# Side-chain swaps in a minibinder against a bacterial SCP domain

The starting design was a 73-residue minibinder that laid its first strand along a strand of its target, a bacterial SCP domain-containing protein. All structures and binding effects described here were computed, not measured.

Target sequence: MLGLINQERTNQGLAPYSLQAPLQAAARLHSTDMACNDFLSHTGSDGSTVRDRIERQGYSWSWAGENIFATGDTSSNAPQRAFTWWMNSAPHRANLLSPNYTDIGLGYAYSADSSYGGYFTAVFARP

Starting design: QMSSMAMLIVKGDYTFDAEVKLLPDGTYNLVVSVTKKGVKKPLKKKVLKNATAEEVEKAKQEHLDFFEEVVAQ

Predicted starting complex, target first:
């Protein structure tokens, strides 16, 4: 996932995103929340948004963004599928290729009991 | 199988939020909004039911354009 995103950024003349542990933690926790509680939303089960979740991990931001994707496809192709869906939607592609962010975190969670099965979260931010 | 996606952008007190669900019949449900922290009523909002892909992308772009205007002030 990160390699696909950063390759496309480099192709567009943009600096690659830097993976940041606080954003990674926020993304992983949100994917887990969605999978375990069976929902797809930027609003967590506790009412939190991406700003709340990255602040809880110690990240101060001036820009923040989030892409989420849920699919029943549990194959090794699922990360490529998420990337392709986001790139084919102008607003979602904007988060992948934005000049406003410097940092990224990526999360995935799976629950067989959930409606979709698999839940991807990408968190984008700039201090 | 069903797939769904959403995206969000936050700058200052402003939030752009788009949530899209692909339905079994190949149409989409969309909720898109621009909100400001501390203001209960969305500054801009649209809900589409059983919409086409073109209708969804148009509504998302209109709200994104509005969001970019308000954050640039």
């Amino acid at each position: 996932m990160l390699g696909l995103i950063n390759q496309e950024r480099t192709n567009q003349g943009l600096a690659p995103y830097s993976l940041q542990a606080p954003l990674q933690a926020a993304a992983r926790l949100h994917s887990t929340d969605m999978a375990c509680n069976d929902f797809l939303s930027h609003t967590g089960s506790d009412g939190s948004t991406v700003r709340d979740r990255i602040e809880r991990q110690g990240y101060s931001w001036s820009w923040a963004g989030e892409n989420i994707f849920a699919t029943g496809d549990t194959s090794s192709n699922a990360p490529q599928r998420a990337f392709t869906w986001w790139m084919n939607s102008a607003p979602h592609r904007a988060n992948l290729l934005s000049p406003n962010y410097t940092d990224i975190g990526l999360g995935y969670a799976y629950s067989a009991d959930s409606s979709y099965g698999g839940y991807f979260t990408a968190v984008f931010a700039r201090p | 199988q069903m797939s769904s996606m959403a995206m969000l952008i936050v700058k200052g007190d402003y939030t752009f939020d788009a949530e899209v669900k692909l339905l079994p019949d190949g149409t989409y449900n969309l909720v898109v909004s621009v909100t400001k922290k501390g203001v209960k009523k969305p500054l801009k909002k649209k809900v589409l039911k059983n919409a086409t892909a073109e209708e969804v992308e148009k509504a998302k772009q209109e709200h994104l354009d509005f969001f970019e205007e308000v954050v640039a002030q």

Binder Ser4, Ala6, Leu8 and Val10 formed backbone hydrogen bonds with target Ala70, Ile68, Glu66 and Ala64, respectively. Between these rungs, binder Met5, Met7 and Ile9 met a surface formed by target Trp85, His92, Pro91 and Trp63. From the binder's helix, Lys60 reached target Ser89 and Pro91. Each variant was compared with its parent, the best design up to that point.

## V47T

The V47T swap was predicted to be affinity-neutral. Neither valine nor its polar look-alike threonine made steady target contact from this site on the binder's fourth strand, and the parent was retained.

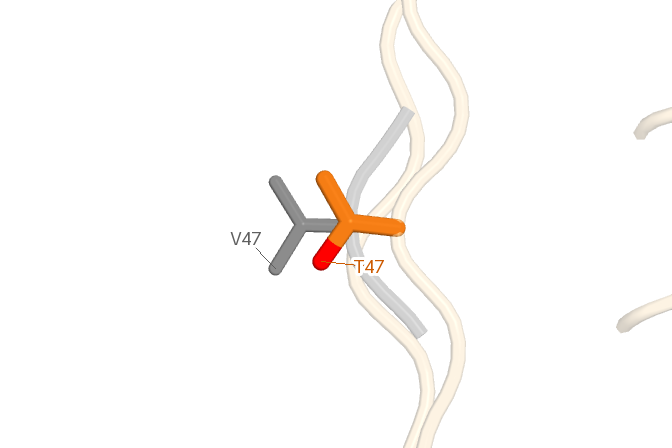
V47T, with no target residue near enough to draw; close-ups show the old side chain in gray, the new in orange and target residues in blue. Throughout, dashed lines are the polar contacts of just the one model drawn; the text counts only contacts that most of the models share.

## Q61F

With Q61F, the binder's computed affinity held steady. This helix position lacked stable target contact before and after, so the aromatic ring found no partner. A hydrogen bond appeared elsewhere, from binder Ser3 to target Thr71, but the swap was not kept.

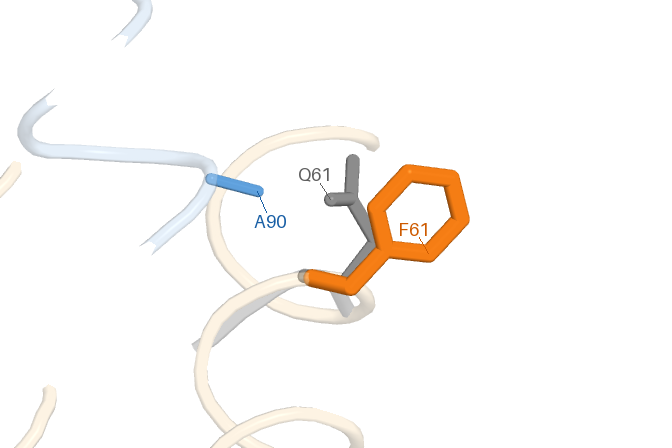
Q61F, shown with target Ala90.

## Q1V

The Q1V variant was modelled to bind about as tightly as the parent, which stayed in place. The binder's terminal glutamine had rested against target Gly72 and Asp73, whereas valine reached only Gly72, suggesting that the Asp73 contact mattered little.

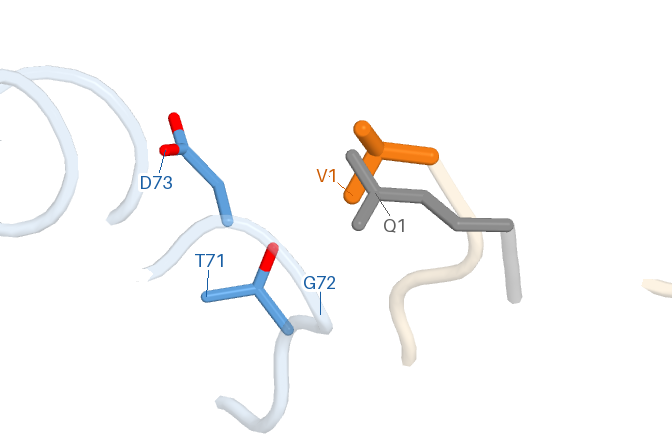
Q1V beside target Thr71, Gly72 and Asp73.

## E57L

E57L left predicted binding essentially untouched and was set aside. Glu57, on the binder's helix, had only grazed target Ser89, Ala90 and Pro91, and leucine merely brushed the last two. Binder Glu19 lost its hydrogen bond to target Ser41 without evident cost.

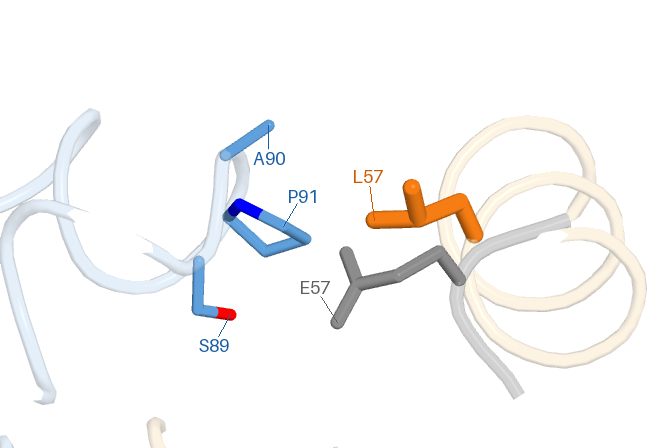
E57L near target Ser89, Ala90 and Pro91.

## G12R

G12R was an affinity-neutral change in the model and was not adopted. Despite its length and charge, arginine in this binder loop made only glancing contact with target Arg51, Trp61 and Ser62, as glycine had.

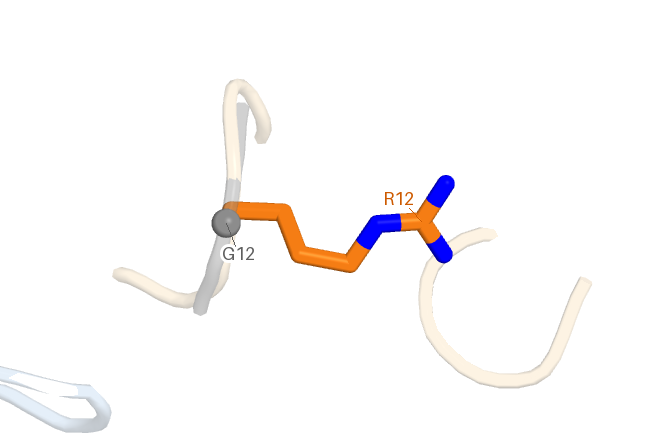
G12R, with no target residue close enough to be drawn.

## M2L

When the binder carried M2L, its expected affinity stayed level. Leucine lay against target Tyr116 just as methionine had, one hydrophobic side chain standing in for another near the binder's terminus. Contacts gained around target Ser89 to Pro91 and lost at Ser41 brought no net benefit, so the parent remained.

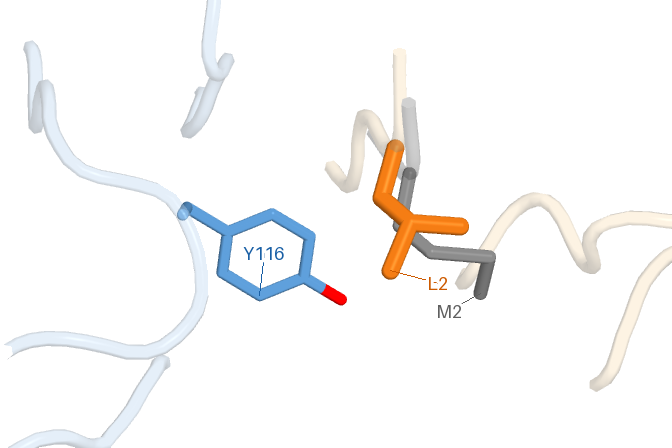
M2L against target Tyr116.

## Q1T and M5D

The variant combining Q1T and M5D was predicted to bind about as well as the parent, and neither swap was kept. Binder Thr1 made no steady target contact. On the first strand, Met5 had leaned on target Trp85 and His92; aspartate hydrogen-bonded to both and also touched target Phe69. Polar bonds to the ring nitrogens may have compensated for lost hydrophobic contact.

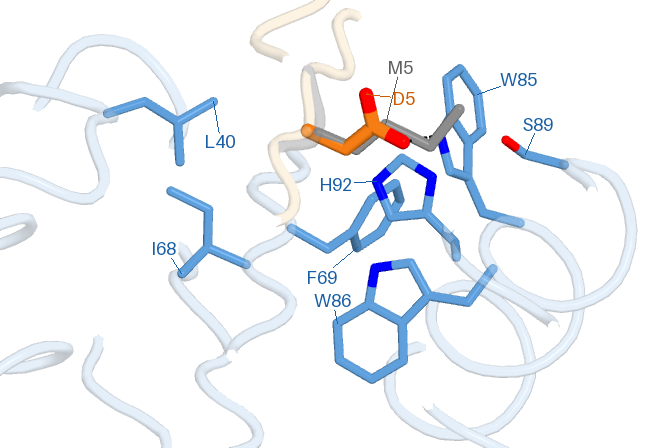
M5D among target Leu40, Ile68, Phe69, Trp85, Trp86, Ser89 and His92.

## V10A and E19I

Making V10A and E19I together improved predicted binding, and this variant became the parent. Binder Ala10 preserved valine's backbone bond to target Ala64 and its contact with Trp61, but nestled against target Arg51 in place of Ala64. On the binder's second strand, Ile19 gave up glutamate's hydrogen bond to target Ser41 and only skimmed Leu40 and Ser41.

Elsewhere, binder Phe16 met target Pro91, and binder Glu57 engaged target Ser89 and Ala90. The binder may have settled into a closer fit, although neither swap could be credited alone.

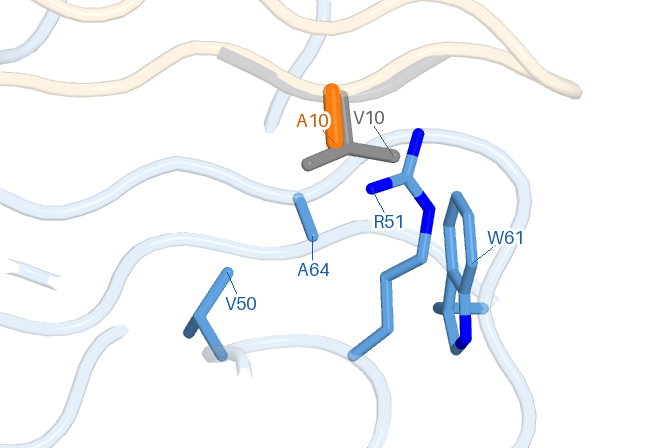
V10A with target Val50, Arg51, Trp61 and Ala64.

## K60F and F67D

K60F with F67D was computed to be affinity-reducing, and both helix swaps were discarded. Binder Phe60 lay against target Ala90, Pro91 and Ala94 but could not supply lysine's hydrogen bond to Ser89, a target residue that binder Glu57 also released. Binder Asp67 lost phenylalanine's faint contact with target Trp63. Either the lost polar bonds or a charge replacing a hydrophobic ring could have outweighed the new packing.

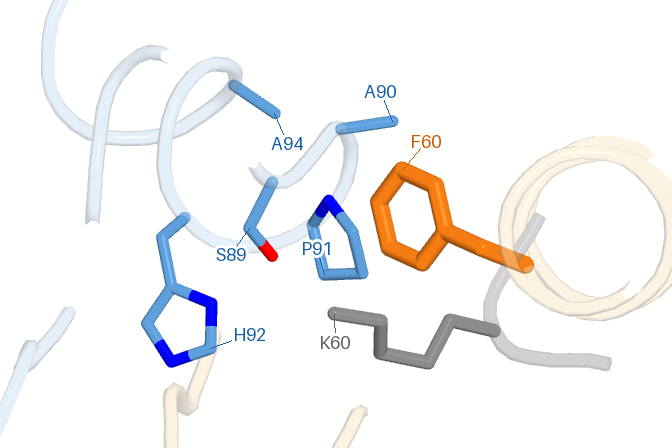
K60F beside target Ser89, Ala90, Pro91, His92 and Ala94.

## G12I and E57A

With G12I and E57A, predicted affinity fell sharply, and the parent stood. In this parent, the backbone of binder Gly12 hydrogen-bonded to target Arg51; isoleucine bonded to the backbone of target Ser62 instead. Binder Ala57 lost glutamate's hydrogen bonds to target Ser89 and Ala90 and made no steady contact.

Both positions had tolerated swaps in the starting design, where their contacts were marginal. They may have become more sensitive once engaged, though the pair did not reveal which swap cost more.

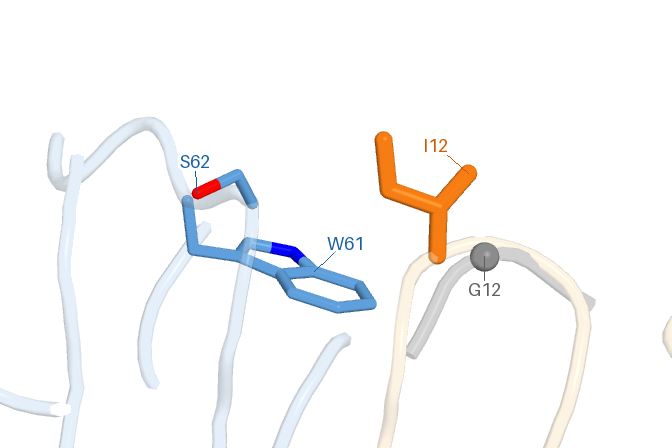
G12I next to target Trp61 and Ser62.

## S3T and K11R

The S3T and K11R variant roughly matched the parent in modelled affinity and was not carried forward. Both first-strand swaps were conservative. Binder Thr3 still touched target Phe69 and Trp85, while binder Arg11 stayed against target Trp63 and added a hydrogen bond to the backbone of target Ser62. Binder Met7 lost a backbone bond to target His92.

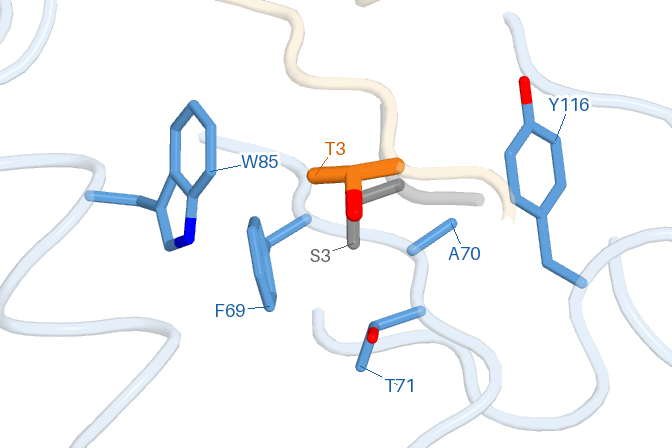
S3T among target Phe69, Ala70, Thr71, Trp85 and Tyr116.

## A6G

A6G greatly improved predicted binding and gave the next parent. Removing the methyl group from the middle of the binder's first strand ended its packing against target His42 and Ile68, yet the backbone bonds to target Ile68 and His92 survived. Binder Ser3 and Ser4 gained hydrogen bonds to target Thr71 and Tyr116, respectively, while binder Leu8, Phe16 and Glu57 lost some contact.

The methyl group may have crowded the interface, or glycine's flexibility may have eased strand pairing. The contacts alone did not explain so large a gain.

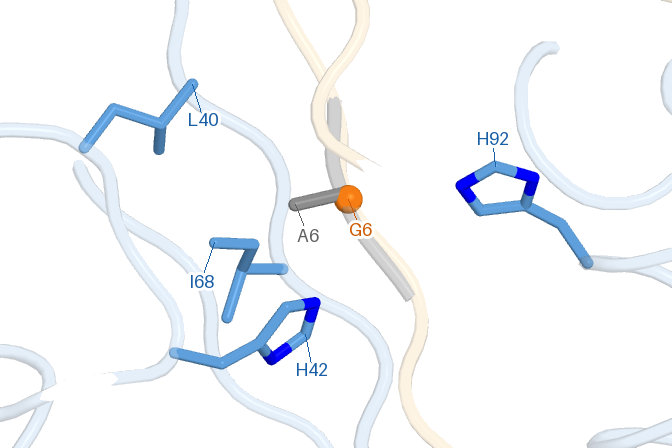
A6G with target Leu40, His42, Ile68 and His92.

## K60E and E68F

Together, K60E and E68F were predicted to be affinity-enhancing, and both entered the parent. Binder Glu60 stayed against target Pro91 but lacked lysine's bond to Ser89. Farther along the binder's helix, Phe68 reached target Trp63, where glutamate had made no steady contact. Aromatic packing against tryptophan was a plausible source of the gain, but neither swap was tested alone.

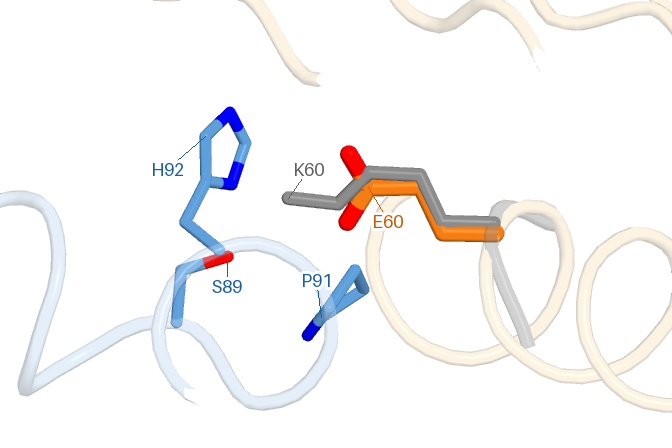
K60E near target Ser89, Pro91 and His92.

## K21D

Once the binder carried K21D, its computed affinity rose, and the swap was kept. Lysine and aspartate alike only brushed target Tyr116 from the second strand, so local contacts did not explain the result. The charge reversal may have acted indirectly: binder Ser4 and Met7 gained contact with target Leu40 and Ala94, respectively, while the binder's terminus lost bonds to target Gly72 and Asp73.

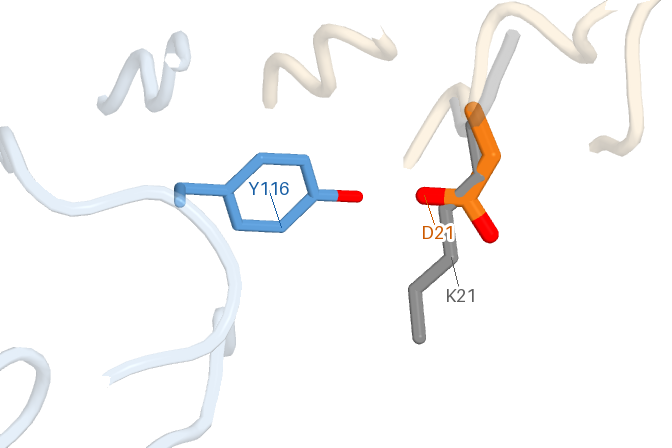
K21D, shown with target Tyr116.

## E60M

The E60M variant was expected to bind about as tightly as the parent, which was retained. Binder Glu60 by now touched target Pro91 and His92 and hydrogen-bonded to the histidine. Methionine touched both without that bond, suggesting that nonpolar packing could serve equally well and that negative charge was not essential.

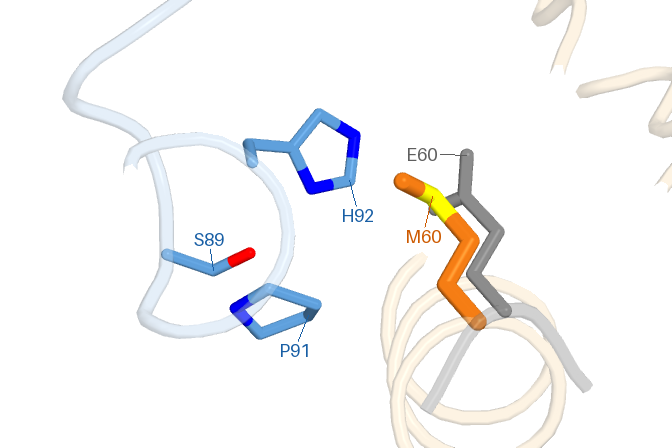
E60M beside target Ser89, Pro91 and His92.

## E60Q

E60Q compromised predicted binding and was rejected. Binder Gln60 kept target Pro91 but lost both the packing and the hydrogen bond with His92, although the binder's first strand gained backbone bonds to that histidine. Since uncharged methionine had been tolerated, lost side-chain contact with target His92 seemed a likelier cause than lost charge alone.

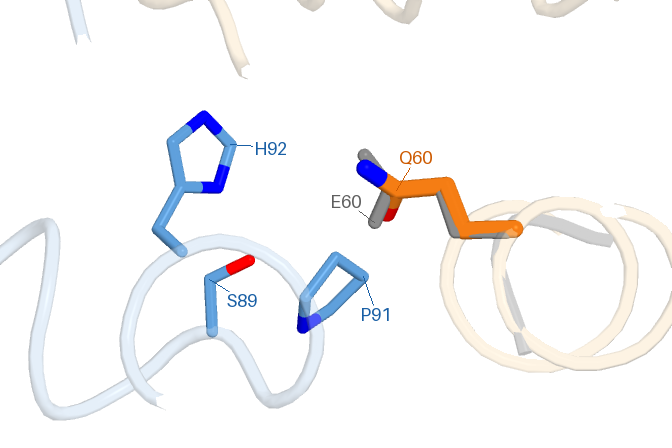
E60Q with target Ser89, Pro91 and His92.

## A6G, V10A, E19I, K21D, K60E and E68F combined

The best design carried these six swaps. It was predicted to bind far better than the starting design, and its interface was modelled with confidence.

Final design: QMSSMGMLIAKGDYTFDAIVDLLPDGTYNLVVSVTKKGVKKPLKKKVLKNATAEEVEKAEQEHLDFFFEVVAQ

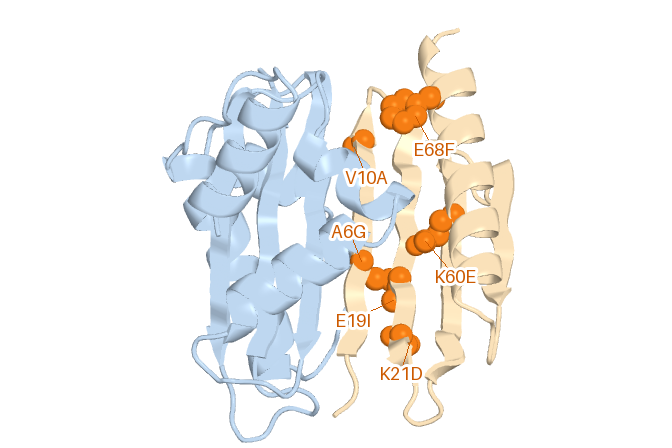
The whole final complex, with the target in pale blue, the binder in pale orange and side chains that differ from the start as orange spheres.

## What the predictions favored

The predictions favored a binder strand paired with the target's backbone through positions 4, 6, 8 and 10. Glycine at binder position 6 gave the clearest single gain, and alanine at 10 belonged to a favorable pair, suggesting that small side chains suited both sites. Binder Met5, Met7 and Ile9 supplied hydrophobic cover for target Trp85, His92, Pro91 and Trp63, although position 5 also accepted a hydrogen-bonding aspartate.

On the binder's helix, the favored arrangement placed glutamate or methionine at 60, reaching both target Pro91 and His92, and phenylalanines at 67 and 68 against target Trp63. Aspartate was preferred to lysine at binder position 21, for unclear reasons. The predictions argued against glutamine at 60, against K60F with F67D, and most strongly against G12I with E57A, which removed hydrogen bonds to target Arg51, Ser89 and Ala90.